# Side-chain replacements in a minibinder against HDDC2

The target is the 5'-deoxynucleotidase HDDC2 from Mollusca.

Target sequence: MWQRVQRTGWVRKGVKRPESVADHMYRMAMMAMLAPPGLDVNKCIKMALVHDMAECIVGDLTPHDSITKEEKHKAEEAAMKEMCTLVGDGTGDQLLALWQDYEEQVSEEAKFVKDLDKLDMVMQAYEYEQLEERPKFLQEFFDSTEGKFVTDTGCAWKEHLDALRKNNVQNLFSDTELPNQKT

Starting binder: SNISGMLFIRVYVKMRIRNKGGIILYKVESLAFHYDTKGNIVGVIANIRAEDGEEFALTVKDLKAKSTDAEKQLKEIAKQVKKRLVEYLASR

Backbone model:
Amino acid sequence: MWQRVQRTGWVRKGVKRPESVADHMYRMAMMAMLAPPGLDVNKCIKMALVHDMAECIVGDLTPHDSITKEEKHKAEEAAMKEMCTLVGDGTGDQLLALWQDYEEQVSEEAKFVKDLDKLDMVMQAYEYEQLEERPKFLQEFFDSTEGKFVTDTGCAWKEHLDALRKNNVQNLFSDTELPNQKT
Amino acid sequence: SNISGMLFIRVYVKMRIRNKGGIILYKVESLAFHYDTKGNIVGVIANIRAEDGEEFALTVKDLKAKSTDAEKQLKEIAKQVKKRLVEYLASR
């Protein structure tokens, strides 16, 4: 079910082949495998995989959908509790705790995974802008995350992405000639 | 030191290489930046596709951070990737 739910933001902007929620979670989990020292990497991976599970049930709600953040959280929490009940006692409790840890944004793991969520979104937007040859078409996604990265790693990665986008990466790789083999 | 993080970014960049048979087009399809624990880029892998379908990776290791400016870092990285491509092609 949740593996094939398309991200609503891409659909609304008319992206031709929008990523699914599962695509998003998979890439976040892969980035989380490379978490900096001092974080619980396995927790980061699990949290990346479960953080959006509720959105598959409730749907990808935006601020424009006339629903408050509190109403969204409550609906998602109810959906997570119901789903975790179906999975089984020990496992269900662990999945719910991971989702709640993410939603609270207190642990360093939750903060890092939140930065990955924002980073994956802007990386995907950058890729779509390149694929569709529509520069700056998805600028609103970059604007929505401006100044909101909180971890050192998240900030560093975002800075390099921004530099690639701002410099028109094509200009960084100017034409090159092989050395002349003739004397 | 151990590289503790890696950022993989898909890019769609063309490089034109002039040789004996004319101009051959190479595409950089992705860049993987290897970071140290302080956020410095210390290595890069560039995944390349030639116009004839050949795929290969070019690795730049032991980058030394000489600037905190991300744009300057990227310009140096691109220079090193191009240098590695020229070396790779010349060695064939």
């Amino acid at each position: 079910m949740w593996q094939r739910v398309q991200r609503t933001g891409w659909v609304r902007k008319g992206v031709k082949r929008p990523e699914s929620v599962a695509d998003h979670m998979y890439r976040m989990a892969m980035m989380a495998m490379l978490a900096p020292p001092g974080l619980d990497v396995n927790k980061c991976i699990k949290m990346a995989l479960v953080h959006d599970m509720a959105e598959c049930i409730v749907g990808d709600l935006t601020p424009h959908d006339s629903i408050t953040k509190e109403e969204k959280h409550k609906a998602e929490e109810a959906a997570m509790k119901e789903m975790c009940t179906l999975v089984g006692d020990g496992t269900g409790d662990q999945l719910l705790a991971l989702w709640q840890d993410y939603e609270e944004q207190v642990s360093e793991e939750a903060k890092f995974v939140k930065d990955l969520d924002k980073l994956d979104m802007v990386m995907q937007a950058y890729e779509y802008e390149q694929l569709e040859e529509r520069p700056k078409f998805l600028q609103e996604f970059f604007d929505s995350t401006e100044g909101k990265f909180v971890t050192d790693t998240g900030c560093a990665w975002k800075e390099h992405l921004d530099a690639l986008r701002k410099n028109n990466v094509q200009n960084l790789f100017s034409d090159t000639e092989l050395p002349n083999q003739k004397t | 030191s151990n590289i503790s993080g890696m950022l993989f970014i898909r890019v769609y960049v063309k490089m034109r290489i002039r040789n004996k048979g004319g101009i051959i087009l190479y595409k950089v399809e992705s860049l993987a930046f290897h970071y140290d624990t302080k956020g410095n880029i210390v290595g890069v892998i560039a995944n390349i596709r030639a116009e004839d379908g050949e795929e290969f990776a070019l690795t730049v290791k032991d980058l030394k951070a000489k600037s905190t400016d991300a744009e300057k870092q990227l310009k140096e990285i691109a220079k090193q990737v191009k240098k590695r491509l020229v070396e790779y092609l010349a060695s064939r």

Every structure and binding outcome described here is a computed prediction, not a measurement.

## The strands near target Q130 and F173

The first candidate combines R10P and K14P. Binder R10 rests against target E127 and hydrogen-bonds through its backbone to target Q130, while the backbone of binder K14 bonds to target Q170. The pair is predicted to loosen the binder's hold, so the starting design remains the incumbent, the best design so far.

Both backbone bonds disappear, as does one from binder Y12 to target Q130. Proline has no amide hydrogen to donate and restricts backbone shape, so either replacement could disturb this stretch.

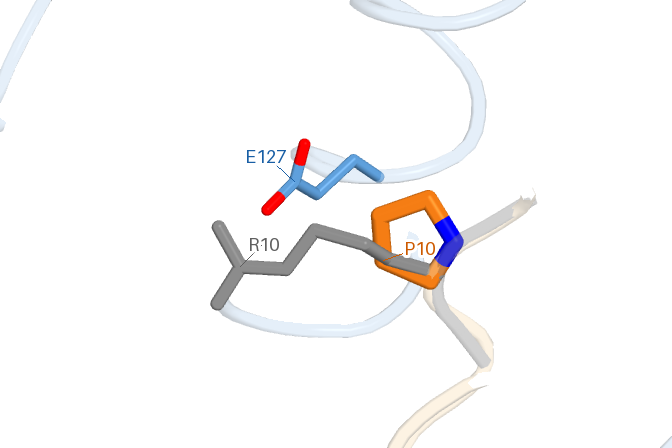
R10P beside target E127, with the old side chain in gray, the new one in orange and the target in blue. Dashes in these pictures mark polar contacts in a single prediction; some don't hold up in repeat predictions, and the text doesn't count them.

Next come F8I and N19D. Binder F8 only grazes target M123, and binder N19 has no steady partner. This candidate is a stronger predicted hit than the incumbent, and both replacements carry forward.

Binder I8 still makes only glancing contacts, but D19 reaches target L178 and binder L7 gains target M31. The backbone bonding to target Q130 passes from binder R10 and Y12 to V11. Isoleucine favors strands and may help this one settle, though neither replacement can be credited alone.

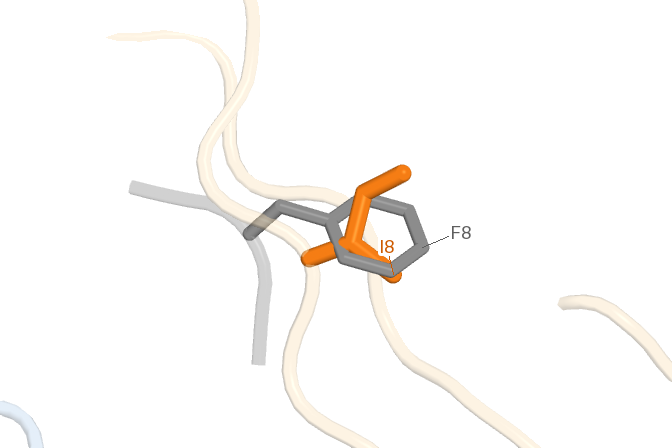
F8I, with no target residue close enough to be drawn.

L31I alters a third-strand binder leucine that brushes target F173. It is likely a setback in predicted binding and is dropped.

The isoleucine sits more fully against target F173, but binder V28 loses that ring and binder V11 loses its bond to target Q130. Branching closer to the backbone may shift the sheet, making a local gain costly elsewhere.

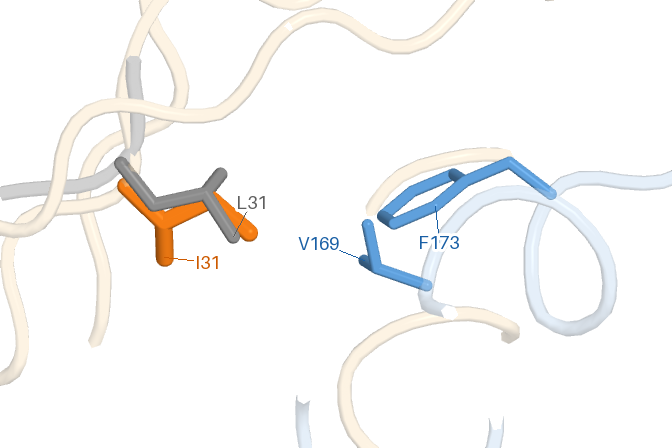
L31I with target V169 and F173.

V11F and Y12F change adjacent residues. Binder V11 offers a backbone bond to target Q130, and binder Y12 lies against target Q130 and L131. Relative to the incumbent, predicted binding deteriorates.

Binder F11 meets target Y126, L164 and V169, F12 keeps the tyrosine's partners, and the backbone bond to target Q130 moves to binder R10. The contacts give no clear explanation, and the cost could lie with either the added ring or the missing hydroxyl.

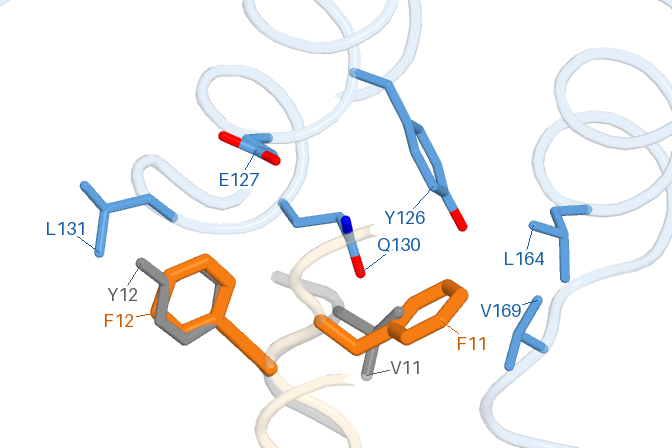
V11F and Y12F among target Y126, E127, Q130, L131, L164 and V169.

## The helix end and the loop by target P37

L89V shortens a residue near the end of the binder's helix that just reaches target L178. In the model, it appears to impair binding.

The valine has no steady partner. Binder V11 also loses its bond to target Q130, and binder V28 leaves target F173. Valine suits helices less well than leucine, which may matter more than the faint contact it gives up.

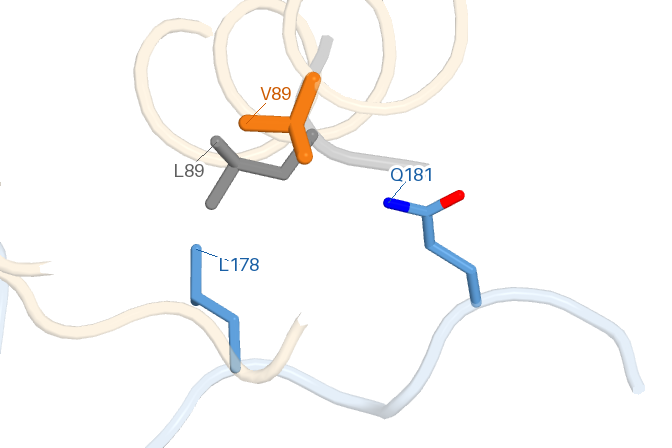
L89V near target L178 and Q181.

T37F places an aromatic ring where a binder loop threonine leans on target P37. Carrying it, the binder is predicted to bind much like the incumbent, which stays in place.

The phenylalanine leans on the same proline and finds no further partner, suggesting that this spot tolerates bulk without rewarding it.

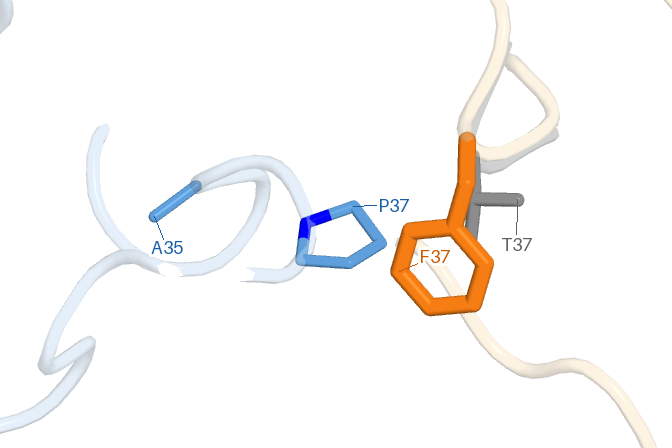
T37F beside target A35 and P37.

## The strand backbone and the helix near target N167

R10P returns, now with E71D. In the incumbent, binder R10 touches target E127 and bonds to it through the backbone, while binder E71 lies against target N167. The pair leaves the modelled hold on the target looser.

Binder D71 forms a hydrogen bond to target N167, but P10 loses the backbone bond. Binder Y12 trades its contact with target Q130 for a hydrogen bond to target E127. Proline is the likelier culprit, although it is not tested alone.

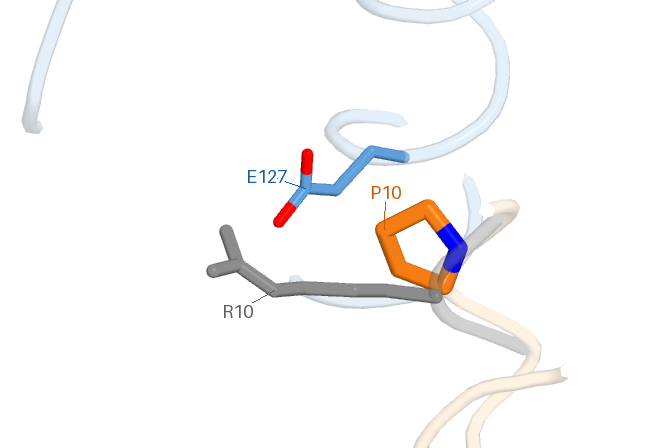
R10P against target E127.

Another candidate pairs R10P with K14R. Binder R10 again starts out bonded to target E127, while binder K14 has a salt bridge to target E133 and a backbone bond to target Q170. The result is a weaker predicted hit than the incumbent.

Binder R14 preserves both of the lysine's interactions, whereas P10 again gives up its backbone bond. With the partner replacement so conservative, this strengthens the inference that proline is a poor fit for the strand.

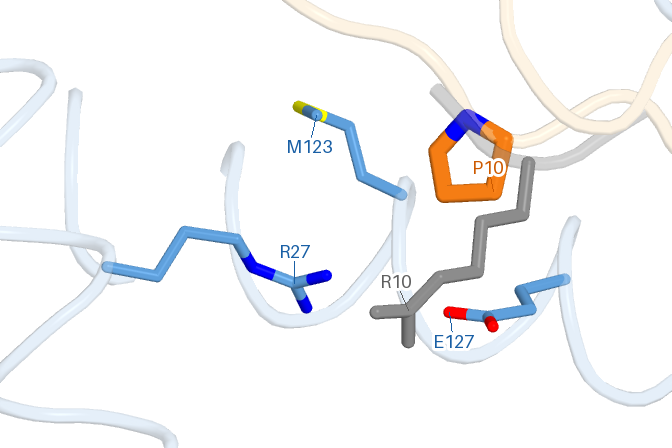
R10P with target R27, M123 and E127.

Y35M and E71R change the sheet and helix together. Binder Y35 covers target W157 and H160 and hydrogen-bonds to the histidine, and binder E71 touches target N167. The combination is likely a setback for computed binding.

Binder M35 keeps both neighbors but loses the hydrogen bond, and binder V11 loses its bond to target Q130. Binder R71 bonds to target N167, yet brings positive charge close to target K166. Either the lost tyrosine or the reversed charge could be responsible.

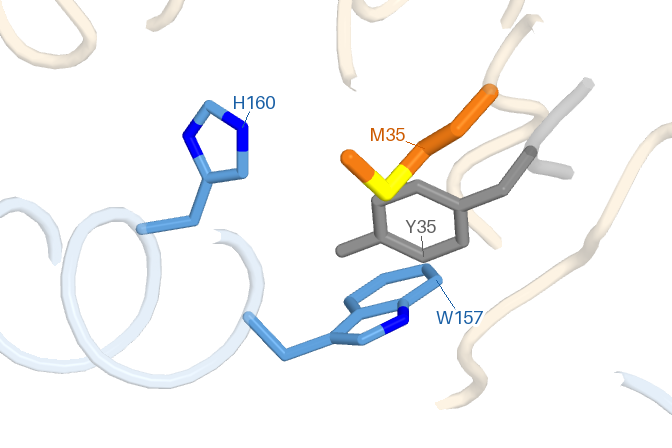
Y35M against target W157 and H160.

E71D is now combined with L85I. Binder E71 rests on target N167, and binder L85 has no steady target contact. Relative to the incumbent, predicted binding improves, and both replacements are kept.

Binder D71 makes a salt bridge with target K166 and a hydrogen bond with target N167, while I85 skims target F173. Binder M6 and I8 engage target L34, and the backbone bond to target Q130 returns from binder V11 to R10. The shorter acid plausibly places its charge well, but L85I may share the credit. The earlier setback with E71D came alongside R10P and without this salt bridge.

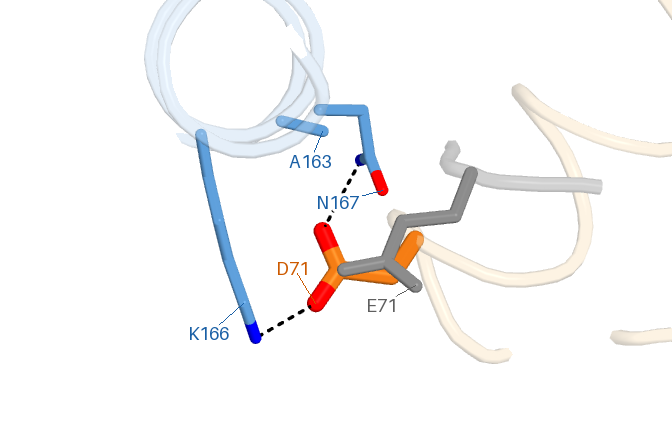
E71D with target A163, K166 and N167.

## The binder's loops and nonpolar face

I8L and V13T are tried together. Binder I8 now sits on target L34, and binder V13 nestles against target V169, Q170 and F173. The pair appears to impair predicted binding severely.

Binder L8 leaves target L34, and binder M6 loses its backbone bond there. Binder T13 forms hydrogen bonds with target Q170 but no longer touches target F173. Both replacements are nearly neutral in size, so the cost may come from weaker strand preference at position 8, or from a hydroxyl in a largely nonpolar spot at 13.

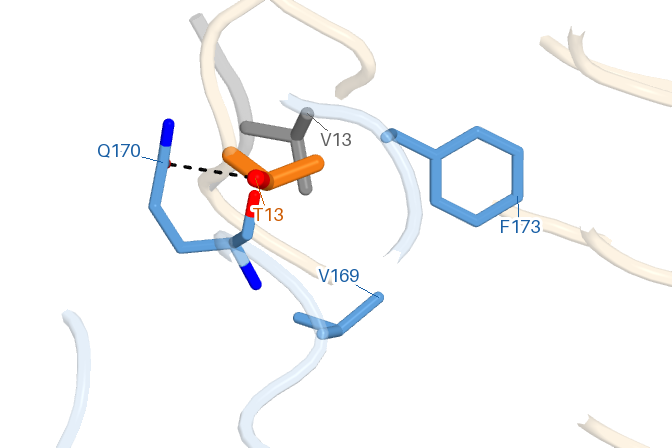
V13T among target V169, Q170 and F173.

G5A and A90Y enlarge residues at opposite ends of the binder. Binder G5 hovers by target L34, A35 and P36, and binder A90 has no steady partner. Carrying both, the binder is expected to bind far worse than the incumbent.

Binder A5 meets target W157 and Y90 meets target L178, but binder M6 and I8 both lose target L34. The loop may need the flexibility of glycine, or the tyrosine may be too large for the helix end. This candidate cannot separate the two.

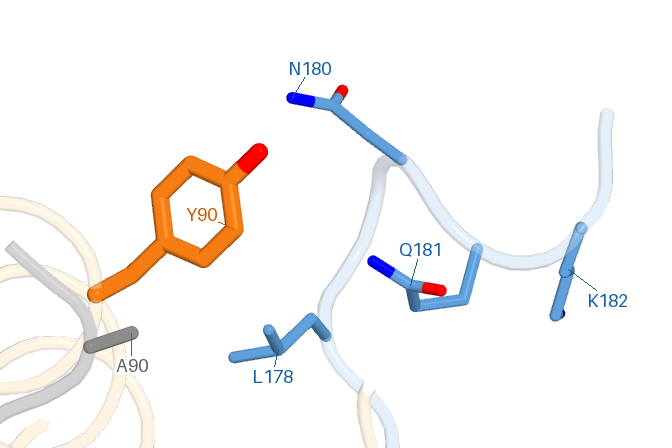
A90Y near target L178, N180, Q181 and K182.

F33W enlarges a third-strand binder ring that lies on target H160 and L164. It leaves the predicted hold tighter, and this candidate becomes the incumbent.

The tryptophan keeps target L164 and reaches target F173 in place of H160. Binder V11 gains target Y126 and L164, and binder L7 gains target L119. As the only replacement, F33W earns the credit, probably because its broader ring fills the nonpolar space better. Binder M6 and I8 lose target L34 here too, so that contact is apparently dispensable.

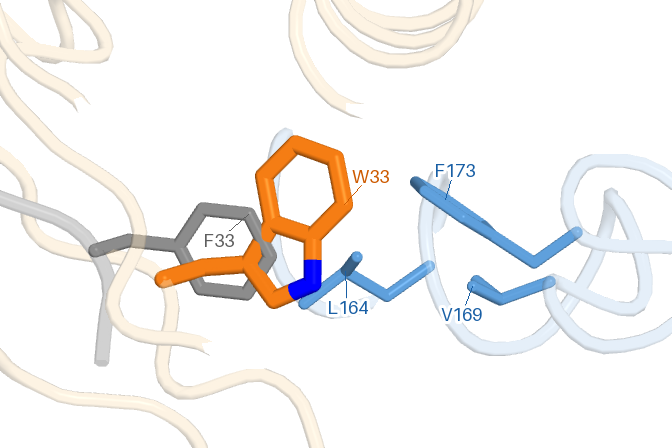
F33W with target L164, V169 and F173, the old binder laid onto the new pose.

V11R puts a charge where the binder valine now contacts target Y126, L164 and V169. The candidate is a comparable predicted hit to the incumbent and is not adopted.

The arginine stays on target V169 and hydrogen-bonds to target Y126, while giving up target L164. The polar gain may offset the lost packing. Because a long side chain fits here, size alone is unlikely to explain the earlier result with V11F and Y12F.

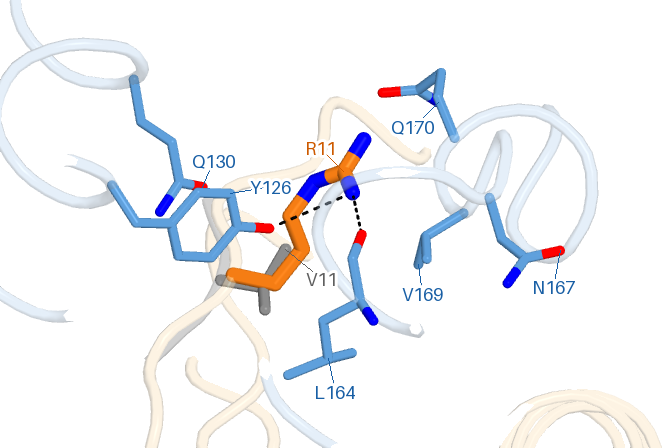
V11R among target Y126, Q130, L164, N167, V169 and Q170.

I41T and K82A both shrink side chains. Binder I41 rests on target H160, while binder K82 lies along target F173 and hydrogen-bonds to target S174. Together they are likely a major setback in predicted binding.

Binder T41 has no steady contact, and A82 touches target F173 and T176 but loses the bonds to S174. The whole pose shifts, pulling binder L7 off target L119 and W157, and binder I9 off target L161. One or both original side chains probably help hold the binder in position.

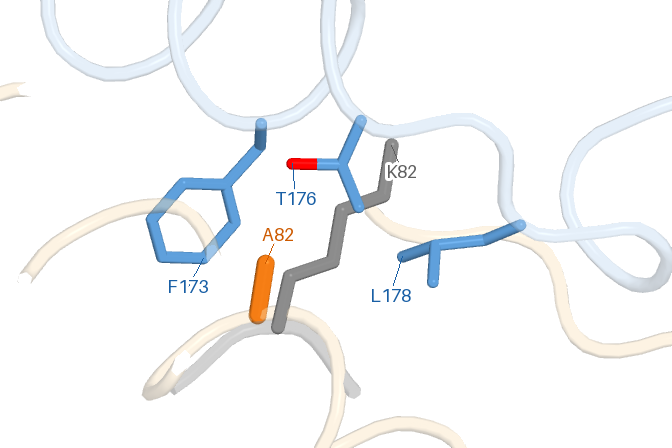
K82A with target F173, T176 and L178, the old binder laid onto the new pose.

L7Q comes with V81I. Binder L7 is tucked against target L119, M123 and W157, and binder V81 touches target F173. Relative to the incumbent, predicted binding deteriorates sharply.

Binder I81 keeps its partner, but Q7 retains only target M123. Binder V11 and T37 lose contacts as well. A polar amide in this greasy pocket is the more probable cause, though V81I is not ruled out.

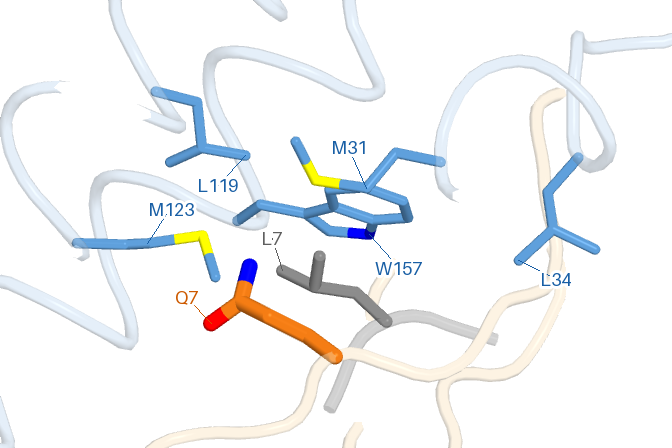
L7Q among target M31, L34, L119, M123 and W157.

## The interface as a whole

The best design carries F8I, N19D, F33W, E71D and L85I. It is predicted to bind far better than the starting binder, and its modelled interface is confident.

Final binder: SNISGMLIIRVYVKMRIRDKGGIILYKVESLAWHYDTKGNIVGVIANIRAEDGEEFALTVKDLKAKSTDADKQLKEIAKQVKKRIVEYLASR

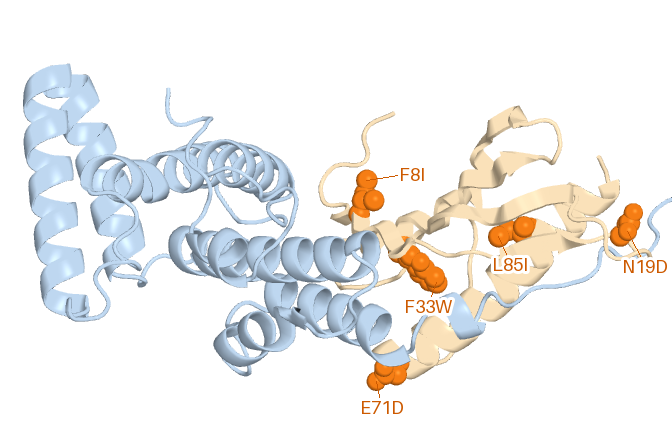
The final complex, with the target in pale blue, the binder in pale orange and the side chains that differ from the start as orange spheres.

The predictions favor a continuous nonpolar face. Binder L7 fills the pocket at target L119, M123 and W157, and binder I9 covers target Y126, L161 and L164. Tryptophan at binder position 33 spans target L164 and F173, the best-supported single gain. Binder M15, L31, A78 and V81 also gather around target F173, while Y35 and I41 cover target H160.

Around that face, the models favor well-placed polar groups: a short acid at binder 71 for target K166 and N167, a positive side chain at 14 for target E133, and lysine at 82 for target S174. The backbone of binder residues 10, 12 and 14 bonds to target Q130 and Q170, while binder R16 and R18 pair with target D175 and the backbone of its loop. Positions 11 and 37 accept some variation without predicted benefit.

The predictions argue against proline at binder 10, polar side chains at 7 or 13, and trimming 41 and 82, although each was tested only in combination. They also disfavor the lone replacements L31I and L89V, so even a swap between similar nonpolar residues needs checking across the whole interface.